Engineer: How does a small helical binder cover a hydrophobic patch edged with charged and polar side chains? Our target is a PadR family transcriptional regulator from Methanonatronarchaeia.

Target: MNKKDLFNNLTRFFTLNLLEKEPMHGYKVMDRLEEILGKKPSPGQIYPLLRDMEEKGLIEISCVEGERKKKVYSLTDKGHKTNIELIKQFNDAVSRILEVQVDECSHCETMVFEGGLKEEVDDESLSFCCEYCYSHFLEEEV

Starting binder: NDYFEELKEEALKLLEEGNLREAGKVLLQMDKIVKKNEDRKDFFEYFDTAKKVFLAKIRKLFQ

Computed backbone of the complex, before any changes:
């Protein structure tokens, strides 16, 4: 996945998150996304994403205000459910990445960040800071 | 709960200091609480904190 695809995927995800809080005009979505991503999506980037999300039934357009037509985007019920599911997946992914980097040694209380061992013992995946701790753990289980 | 809010504030402070490694340790403690209690408020607060840590690591890719 290249940087453009990553940016578009994150933009779509964070747009769902933003619209969970309140309906928004396209220009407000762009401003809020800049606060999140550190870079403002252009109209040529954001409006195709919004159209795709509408076509998939995730958002809907409502409210035309005054003489200037202003599209207000809001989540549908499907959009709310999708947003919650994606947040759950995000939270789980972050936690899994952190668990690989930060585990507790099953023999001692030392946190294992990198360079440790993961071994299966009795159908459980246990972490060890080194082979010495793993060997001693196995000896104590006897 | 008050302990979860203290963890959140600690993670955000560590993030502001650029200490992503220690912020990640605090996030793991928060995740255990969220999964144990299944609290909707804590679920979203975890997300907001984890999002900031994630973006701190990748925001450079978009600038």
């Amino acid at each position: 996945m290249n940087k453009k695809d990553l940016f578009n995927n994150l933009t779509r995800f964070f747009t769902l998150n933003l619209l969970e809080k309140e309906p928004m005009h396209g220009y407000k979505v762009m401003d809020r996304l800049e606060e999140i991503l550190g870079k403002k999506p252009s109209p040529g980037q954001i409006y195709p994403l919004l159209r795709d999300m509408e076509e998939k039934g995730l958002i809907e357009i409502s409210c035309v205000e005054g003489e200037r037509k202003k599209k207000v985007y809001s989540l549908t019920d499907k959009g709310h459910k999708t947003n919650i599911e994606l947040i759950k997946q995000f939270n789980d992914a972050v936690s899994r990445i952190l668990e690989v980097q930060v585990d507790e040694c099953s023999h001692c209380e030392t946190m294992v960040f990198e360079g440790g061992l993961k071994e299966e013992v009795d159908d459980e995946s246990l972490s060890f800071c080194c082979e010495y701790c793993y060997s001693h753990f196995l000896e104590e289980e006897v | 709960n008050d302990y979860f809010e203290e963890l959140k504030e600690e993670a955000l402070k560590l993030l502001e200091e650029g200490n992503l490694r220690e912020a990640g340790k605090v996030l793991l403690q928060m995740d255990k609480i969220v999964k144990k209690n299944e609290d909707r408020k804590d679920f979203f607060e975890y997300f907001d904190t984890a999002k900031k840590v994630f973006l701190a690591k990748i925001r450079k890719l978009f600038q």

Analyst: The site is mostly helical, offering leucines, isoleucines and phenylalanines to nonpolar partners. Every structure and binding effect here is computed, and however believable, none is measured.

Engineer: Take tryptophan in place of the binder's Phe62, which rests against the target's Leu6, Phe7 and Leu10.

Analyst: The mutant is predicted to bind more tightly and becomes the template. Trp62 keeps those partners, reaches the target's Leu37 and Lys39, and hydrogen-bonds to the Leu37 backbone. The larger ring and its NH probably both help.

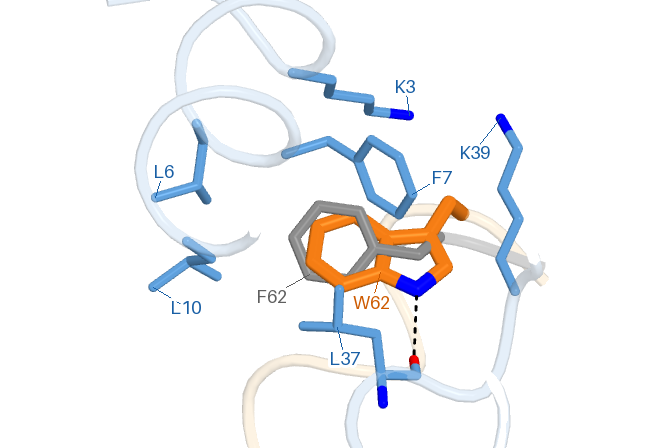
Tryptophan (orange) in place of Phe62 (gray), with target residues in blue, including Leu6, Phe7, Leu10 and Leu37. These views use one predicted model apiece and draw its polar contacts as dashes; some don't hold up in repeat predictions, and the text doesn't count them.

Engineer: And phenylalanine in place of Gly24, which grazes the target's Leu98?

Analyst: That is predicted to be severely damaging. No reliable bound arrangement emerges, so I can only infer that the ring lacks room.

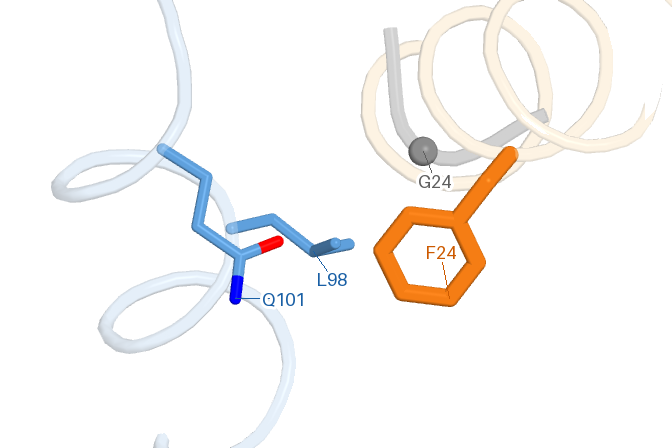
Phenylalanine in place of Gly24, overlaid on the template's pose near target Leu98 and Gln101.

Engineer: What about methionine in place of Lys35, the salt-bridge partner of the target's Asp92?

Analyst: It gives a far poorer predicted binder. Met35 finds no lasting partner, and a neutral side chain cannot replace the charge pairing, which likely explains the loss.

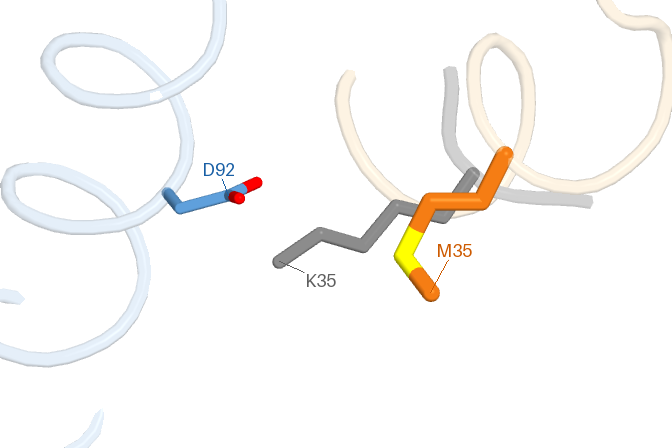
Methionine in place of Lys35, beside target Asp92.

Engineer: Suppose we combine alanine in place of Gly24, glycine in place of Glu38 and asparagine in place of Trp62. Gly24 skims the target's Leu98, Glu38 has no regular partner, and Trp62 lies in its patch around target Leu6 and Leu37.

Analyst: This mutant is predicted to bind more weakly. Ala24 meets target Leu98, while Gly38 and Asn62 hold nothing. I suspect the missing tryptophan, but the mutations' effects cannot be separated.

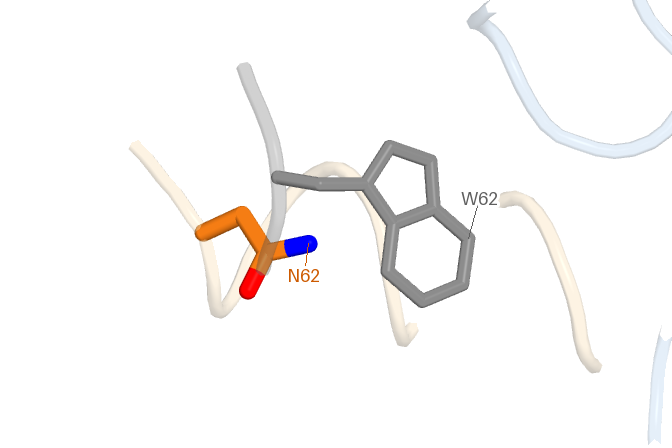
Asparagine in place of Trp62, with the template overlaid on the mutant's pose and no target residue close enough to draw.

Engineer: How does methionine in place of Phe43 fare? That ring touches the target's Ile84, Ile87 and Lys88.

Analyst: The mutation is predicted to be advantageous and joins the template. Met43 retains those neighbors, and its backbone hydrogen-bonds to target Asn91. Perhaps the flexible side chain lets the helix settle closer.

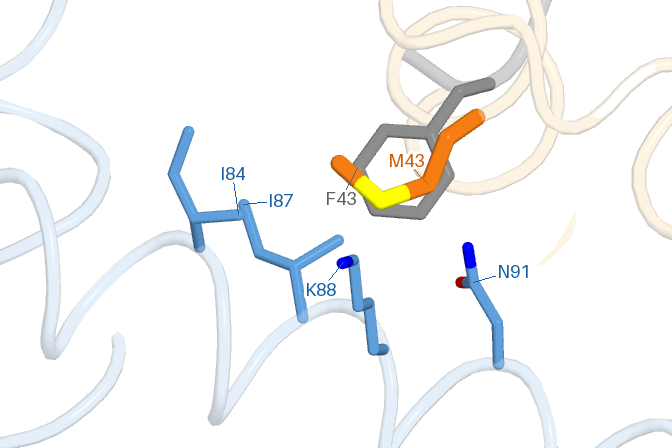
Methionine in place of Phe43, among target Ile84, Ile87, Lys88 and Asn91.

Engineer: Consider serine in place of Trp62, whose ring spans the target's Leu6, Phe7, Leu10, Leu37 and Lys39.

Analyst: Predicted binding is much weaker. Ser62 loses touch with the target, and the binder's Phe54 and Leu55 slip off target Leu10 and Phe14, respectively. As the asparagine hinted, a small polar residue seems unable to secure this end of the helix.

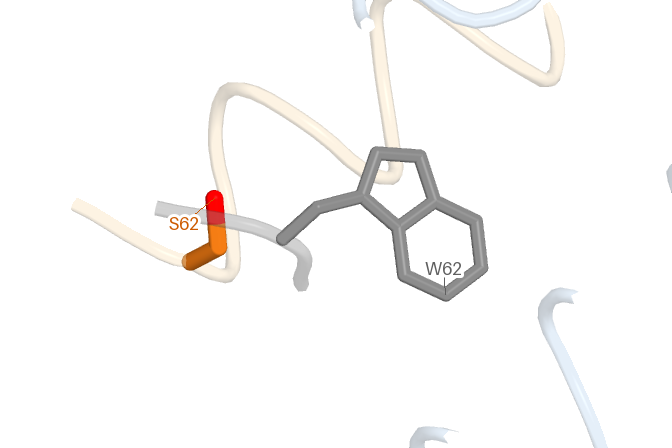
Serine in place of Trp62, with the template overlaid on the mutant's pose and no target residue within drawing range.

Engineer: Now take serine in place of Tyr46, tyrosine in place of Phe47 and tryptophan in place of Arg59. On the target, Tyr46 touches Asn91 and hydrogen-bonds to Ser95, while Phe47 sits among Phe13, Asn17, Ile87 and Phe90. Arg59 lies along target Leu37 and Gly38, bonding to the Glu35 and Ile36 backbone.

Analyst: The combination is predicted to be highly damaging. Its placement on the target is too uncertain to read contacts from. Lost hydrogen bonds or a buried hydroxyl could be responsible, but no mutation can be singled out.

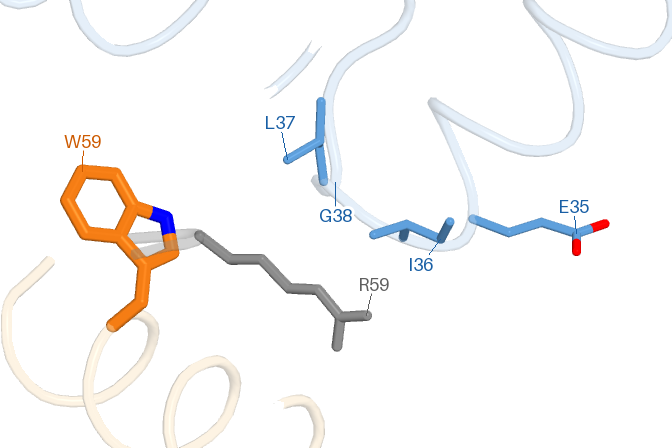
Tryptophan in place of Arg59, overlaid on the template's pose beside target Glu35, Ile36, Leu37 and Gly38.

Engineer: What of leucine in place of Asp42, tryptophan in place of Val53 and leucine in place of Ile58? Asp42 and Val53 have no consistent target partners, and Ile58 only brushes target Leu6 and Leu10.

Analyst: Together they make a better predicted binder, and all enter the template. Trp53 covers the target's Val94, Ile97 and Leu98, Leu58 settles against its Leu6, and Leu42 stays unengaged. Meanwhile, the binder's Trp62 trades target Phe7 for Lys3. Extra hydrophobic burial is a plausible cause, though the credit belongs to the set.

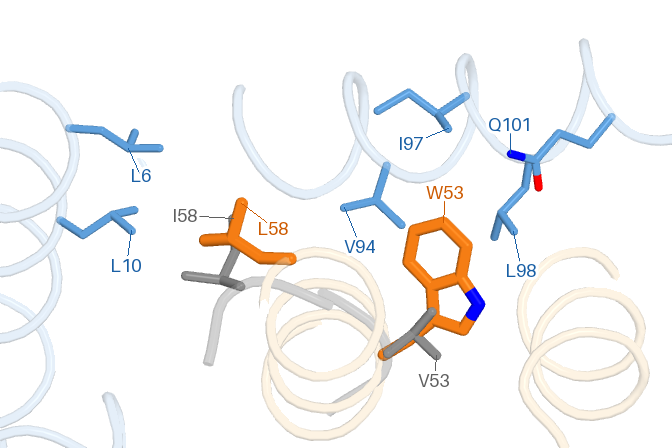
Tryptophan in place of Val53 and leucine in place of Ile58, with target Leu6, Leu10, Val94, Ile97 and Leu98.

Engineer: Does glutamine in place of Asn1 matter? That terminal residue has no persistent target contact.

Analyst: It is predicted to be tolerated, with no real gain, so the template stands. Gln1 is equally unengaged, as one might expect of a similar amide.

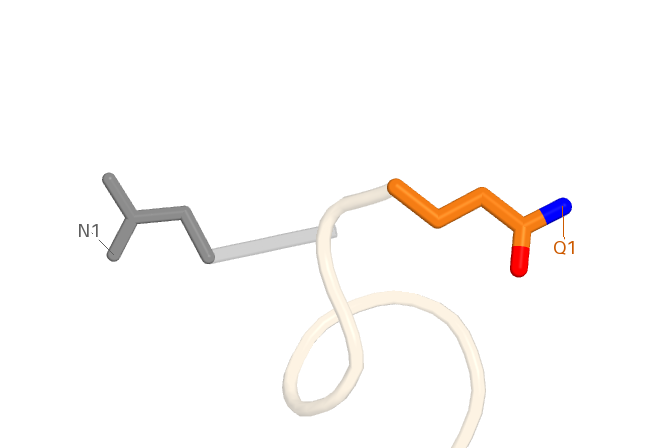
Glutamine in place of Asn1, with the template overlaid on the mutant's pose and no target residue near enough to show.

Engineer: What happens with tyrosine in place of Gly24, at the fringe of the target's Leu98?

Analyst: The mutant is predicted to bind far more weakly. Tyr24 reaches target Leu98 and Phe113, but the binder's Leu27 loses target Leu98 and its Leu28 loses target Glu99. Like phenylalanine, the ring probably wedges the surfaces apart.

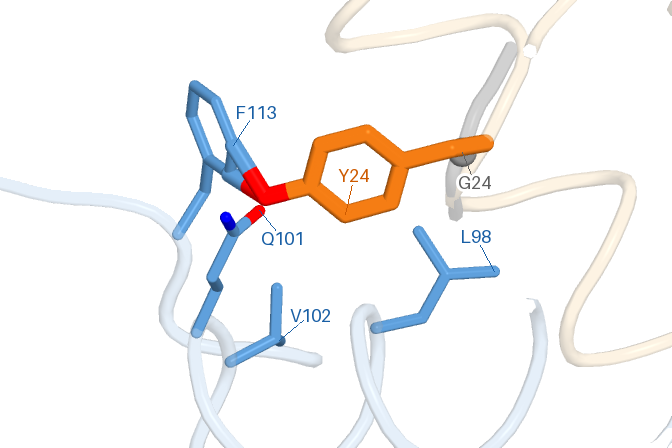
Tyrosine in place of Gly24, near target Leu98, Gln101, Val102 and Phe113.

Engineer: Take glutamine in place of Glu17, lysine in place of Gln29 and tyrosine in place of Lys57. Glu17 holds nothing on the target, while Gln29 and Lys57 just skim its Met111 and Gln101, respectively.

Analyst: Predicted binding is essentially unchanged, and none is adopted. Gln17 and Lys29 lack target partners. Tyr57 leans on target Ile97 and Gln101 and hydrogen-bonds to the latter, yet the set gains nothing.

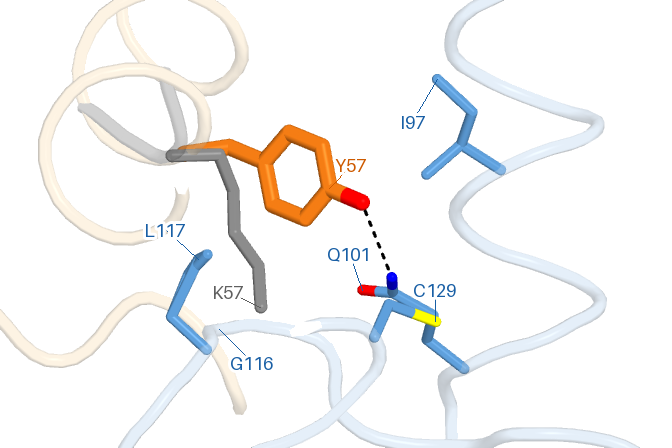
Tyrosine in place of Lys57, with the template overlaid on the mutant's pose, near target Ile97 and Gln101.

Engineer: And tyrosine in place of Lys57 alone, given that lysine's glancing contact with target Gln101?

Analyst: That is predicted to be neutral, so Lys57 stays. This time the ring meets target Phe113. Its shifting partners suggest it has no well-defined niche.

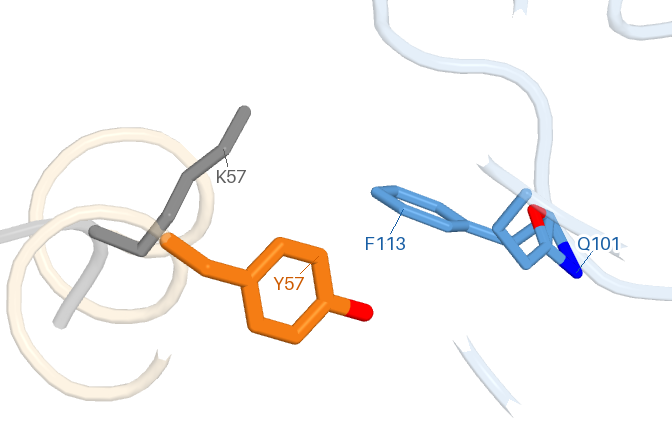
Tyrosine in place of Lys57, with target Gln101 and Phe113.

Engineer: What about just lysine in place of Gln29, which brushes the target's Met111?

Analyst: The mutant is neither a better nor a poorer predicted binder, and the template holds. Lys29 gives up that faint contact, which apparently contributes little.

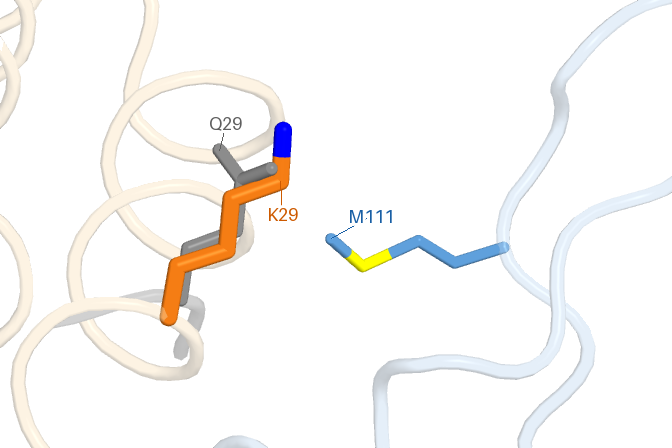
Lysine in place of Gln29, near target Met111.

Engineer: Consider leucine in place of Phe47, leucine in place of Ala50 and tryptophan in place of Phe54. On the target, Phe47 touches Phe13, Asn17, Ile87 and Phe90, Ala50 touches Val94, and Phe54 touches Leu10 and Phe90.

Analyst: This is a much poorer predicted binder. Leu47 loses target Phe13 and Asn17, Leu50 spreads over target Phe90, Asn91, Val94 and Leu98, and Trp54 exchanges target Phe90 for Phe14. The binder's Leu55 and Leu58 also lose hydrophobic contacts. Redistributing bulk probably spoils a close fit, though each mutation's share is unknown.

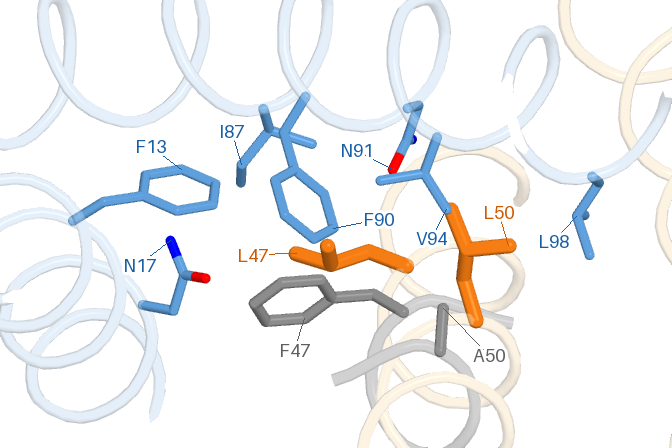
Leucine in place of both Phe47 and Ala50, with target Phe13, Asn17, Ile87, Phe90 and Val94.

Engineer: How about glutamine in place of Glu17 by itself? The glutamate has no regular target partner.

Analyst: It is predicted to be tolerated without benefit and is not kept. Gln17 also stays clear of the target, so this charge seems unimportant.

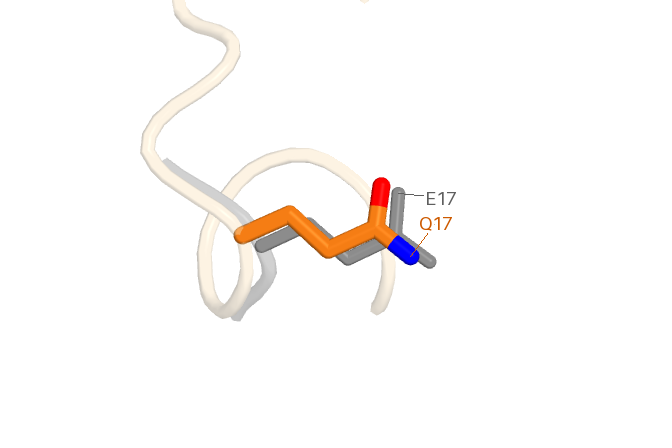
Glutamine in place of Glu17, with no target residue close enough to draw.

Engineer: And isoleucine in place of Lys51, which lies against the target's Phe14 and near the like charge of its Lys21?

Analyst: That mutant is predicted to bind more weakly, despite removing a possible repulsion. Ile51 touches target Phe14 and Phe90, but the binder's Met43 and Phe44 lose target Ile84, and its Phe54 loses target Leu10. The branched side chain may shift the helix.

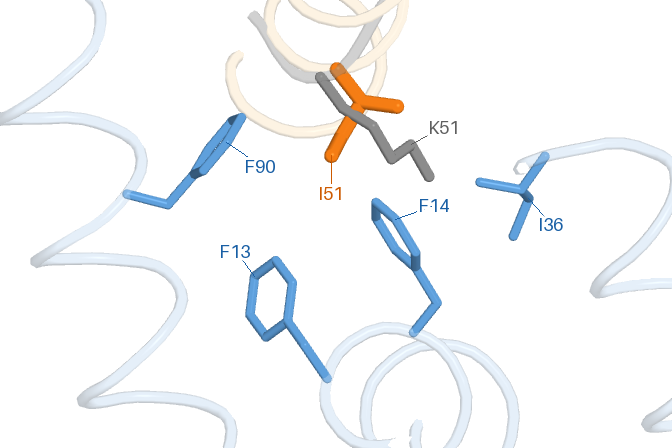
Isoleucine in place of Lys51, among target Phe13, Phe14, Ile36 and Phe90.

Engineer: Which design comes out best overall?

Analyst: The template carrying Leu42, Met43, Trp53, Leu58 and Trp62. It is predicted to bind far more tightly than the starting binder, with a confidently modelled interface.

Final binder: NDYFEELKEEALKLLEEGNLREAGKVLLQMDKIVKKNEDRKLMFEYFDTAKKWFLAKLRKLWQ

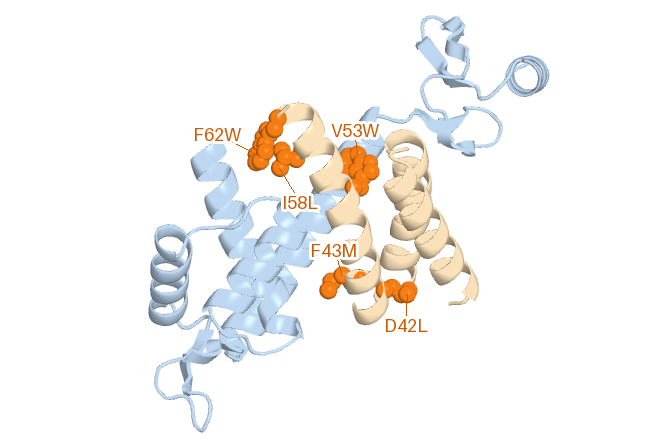
The whole final complex, with the target pale blue, the binder pale orange and side chains that differ from the start as orange spheres.

Engineer: So what does this target want from a binder?

Analyst: The predictions favor a largely nonpolar helical face, with flexible Met43 by target Ile84 and Ile87 and a large aromatic at binder position 62 by target Leu6. Between them, the best design has Phe47 and Phe54 against target Phe90, small Ala50 on target Val94, and Trp53 and Leu58 extending the coverage, although these are changed only in groups. The binder's Leu27 and Leu28 cover target Leu98, while its Tyr46 and Arg59 hydrogen-bond to target Ser95 and the Ile36 backbone, respectively.

On the binder, the predictions also favor a positive charge at 35, lysine over isoleucine at 51, and glycine over aromatic rings at 24. They argue against small polar residues at 62 and against reshaping 47, 50 and 54 together, while the substitutions at 1, 17, 29 and 57 make little difference.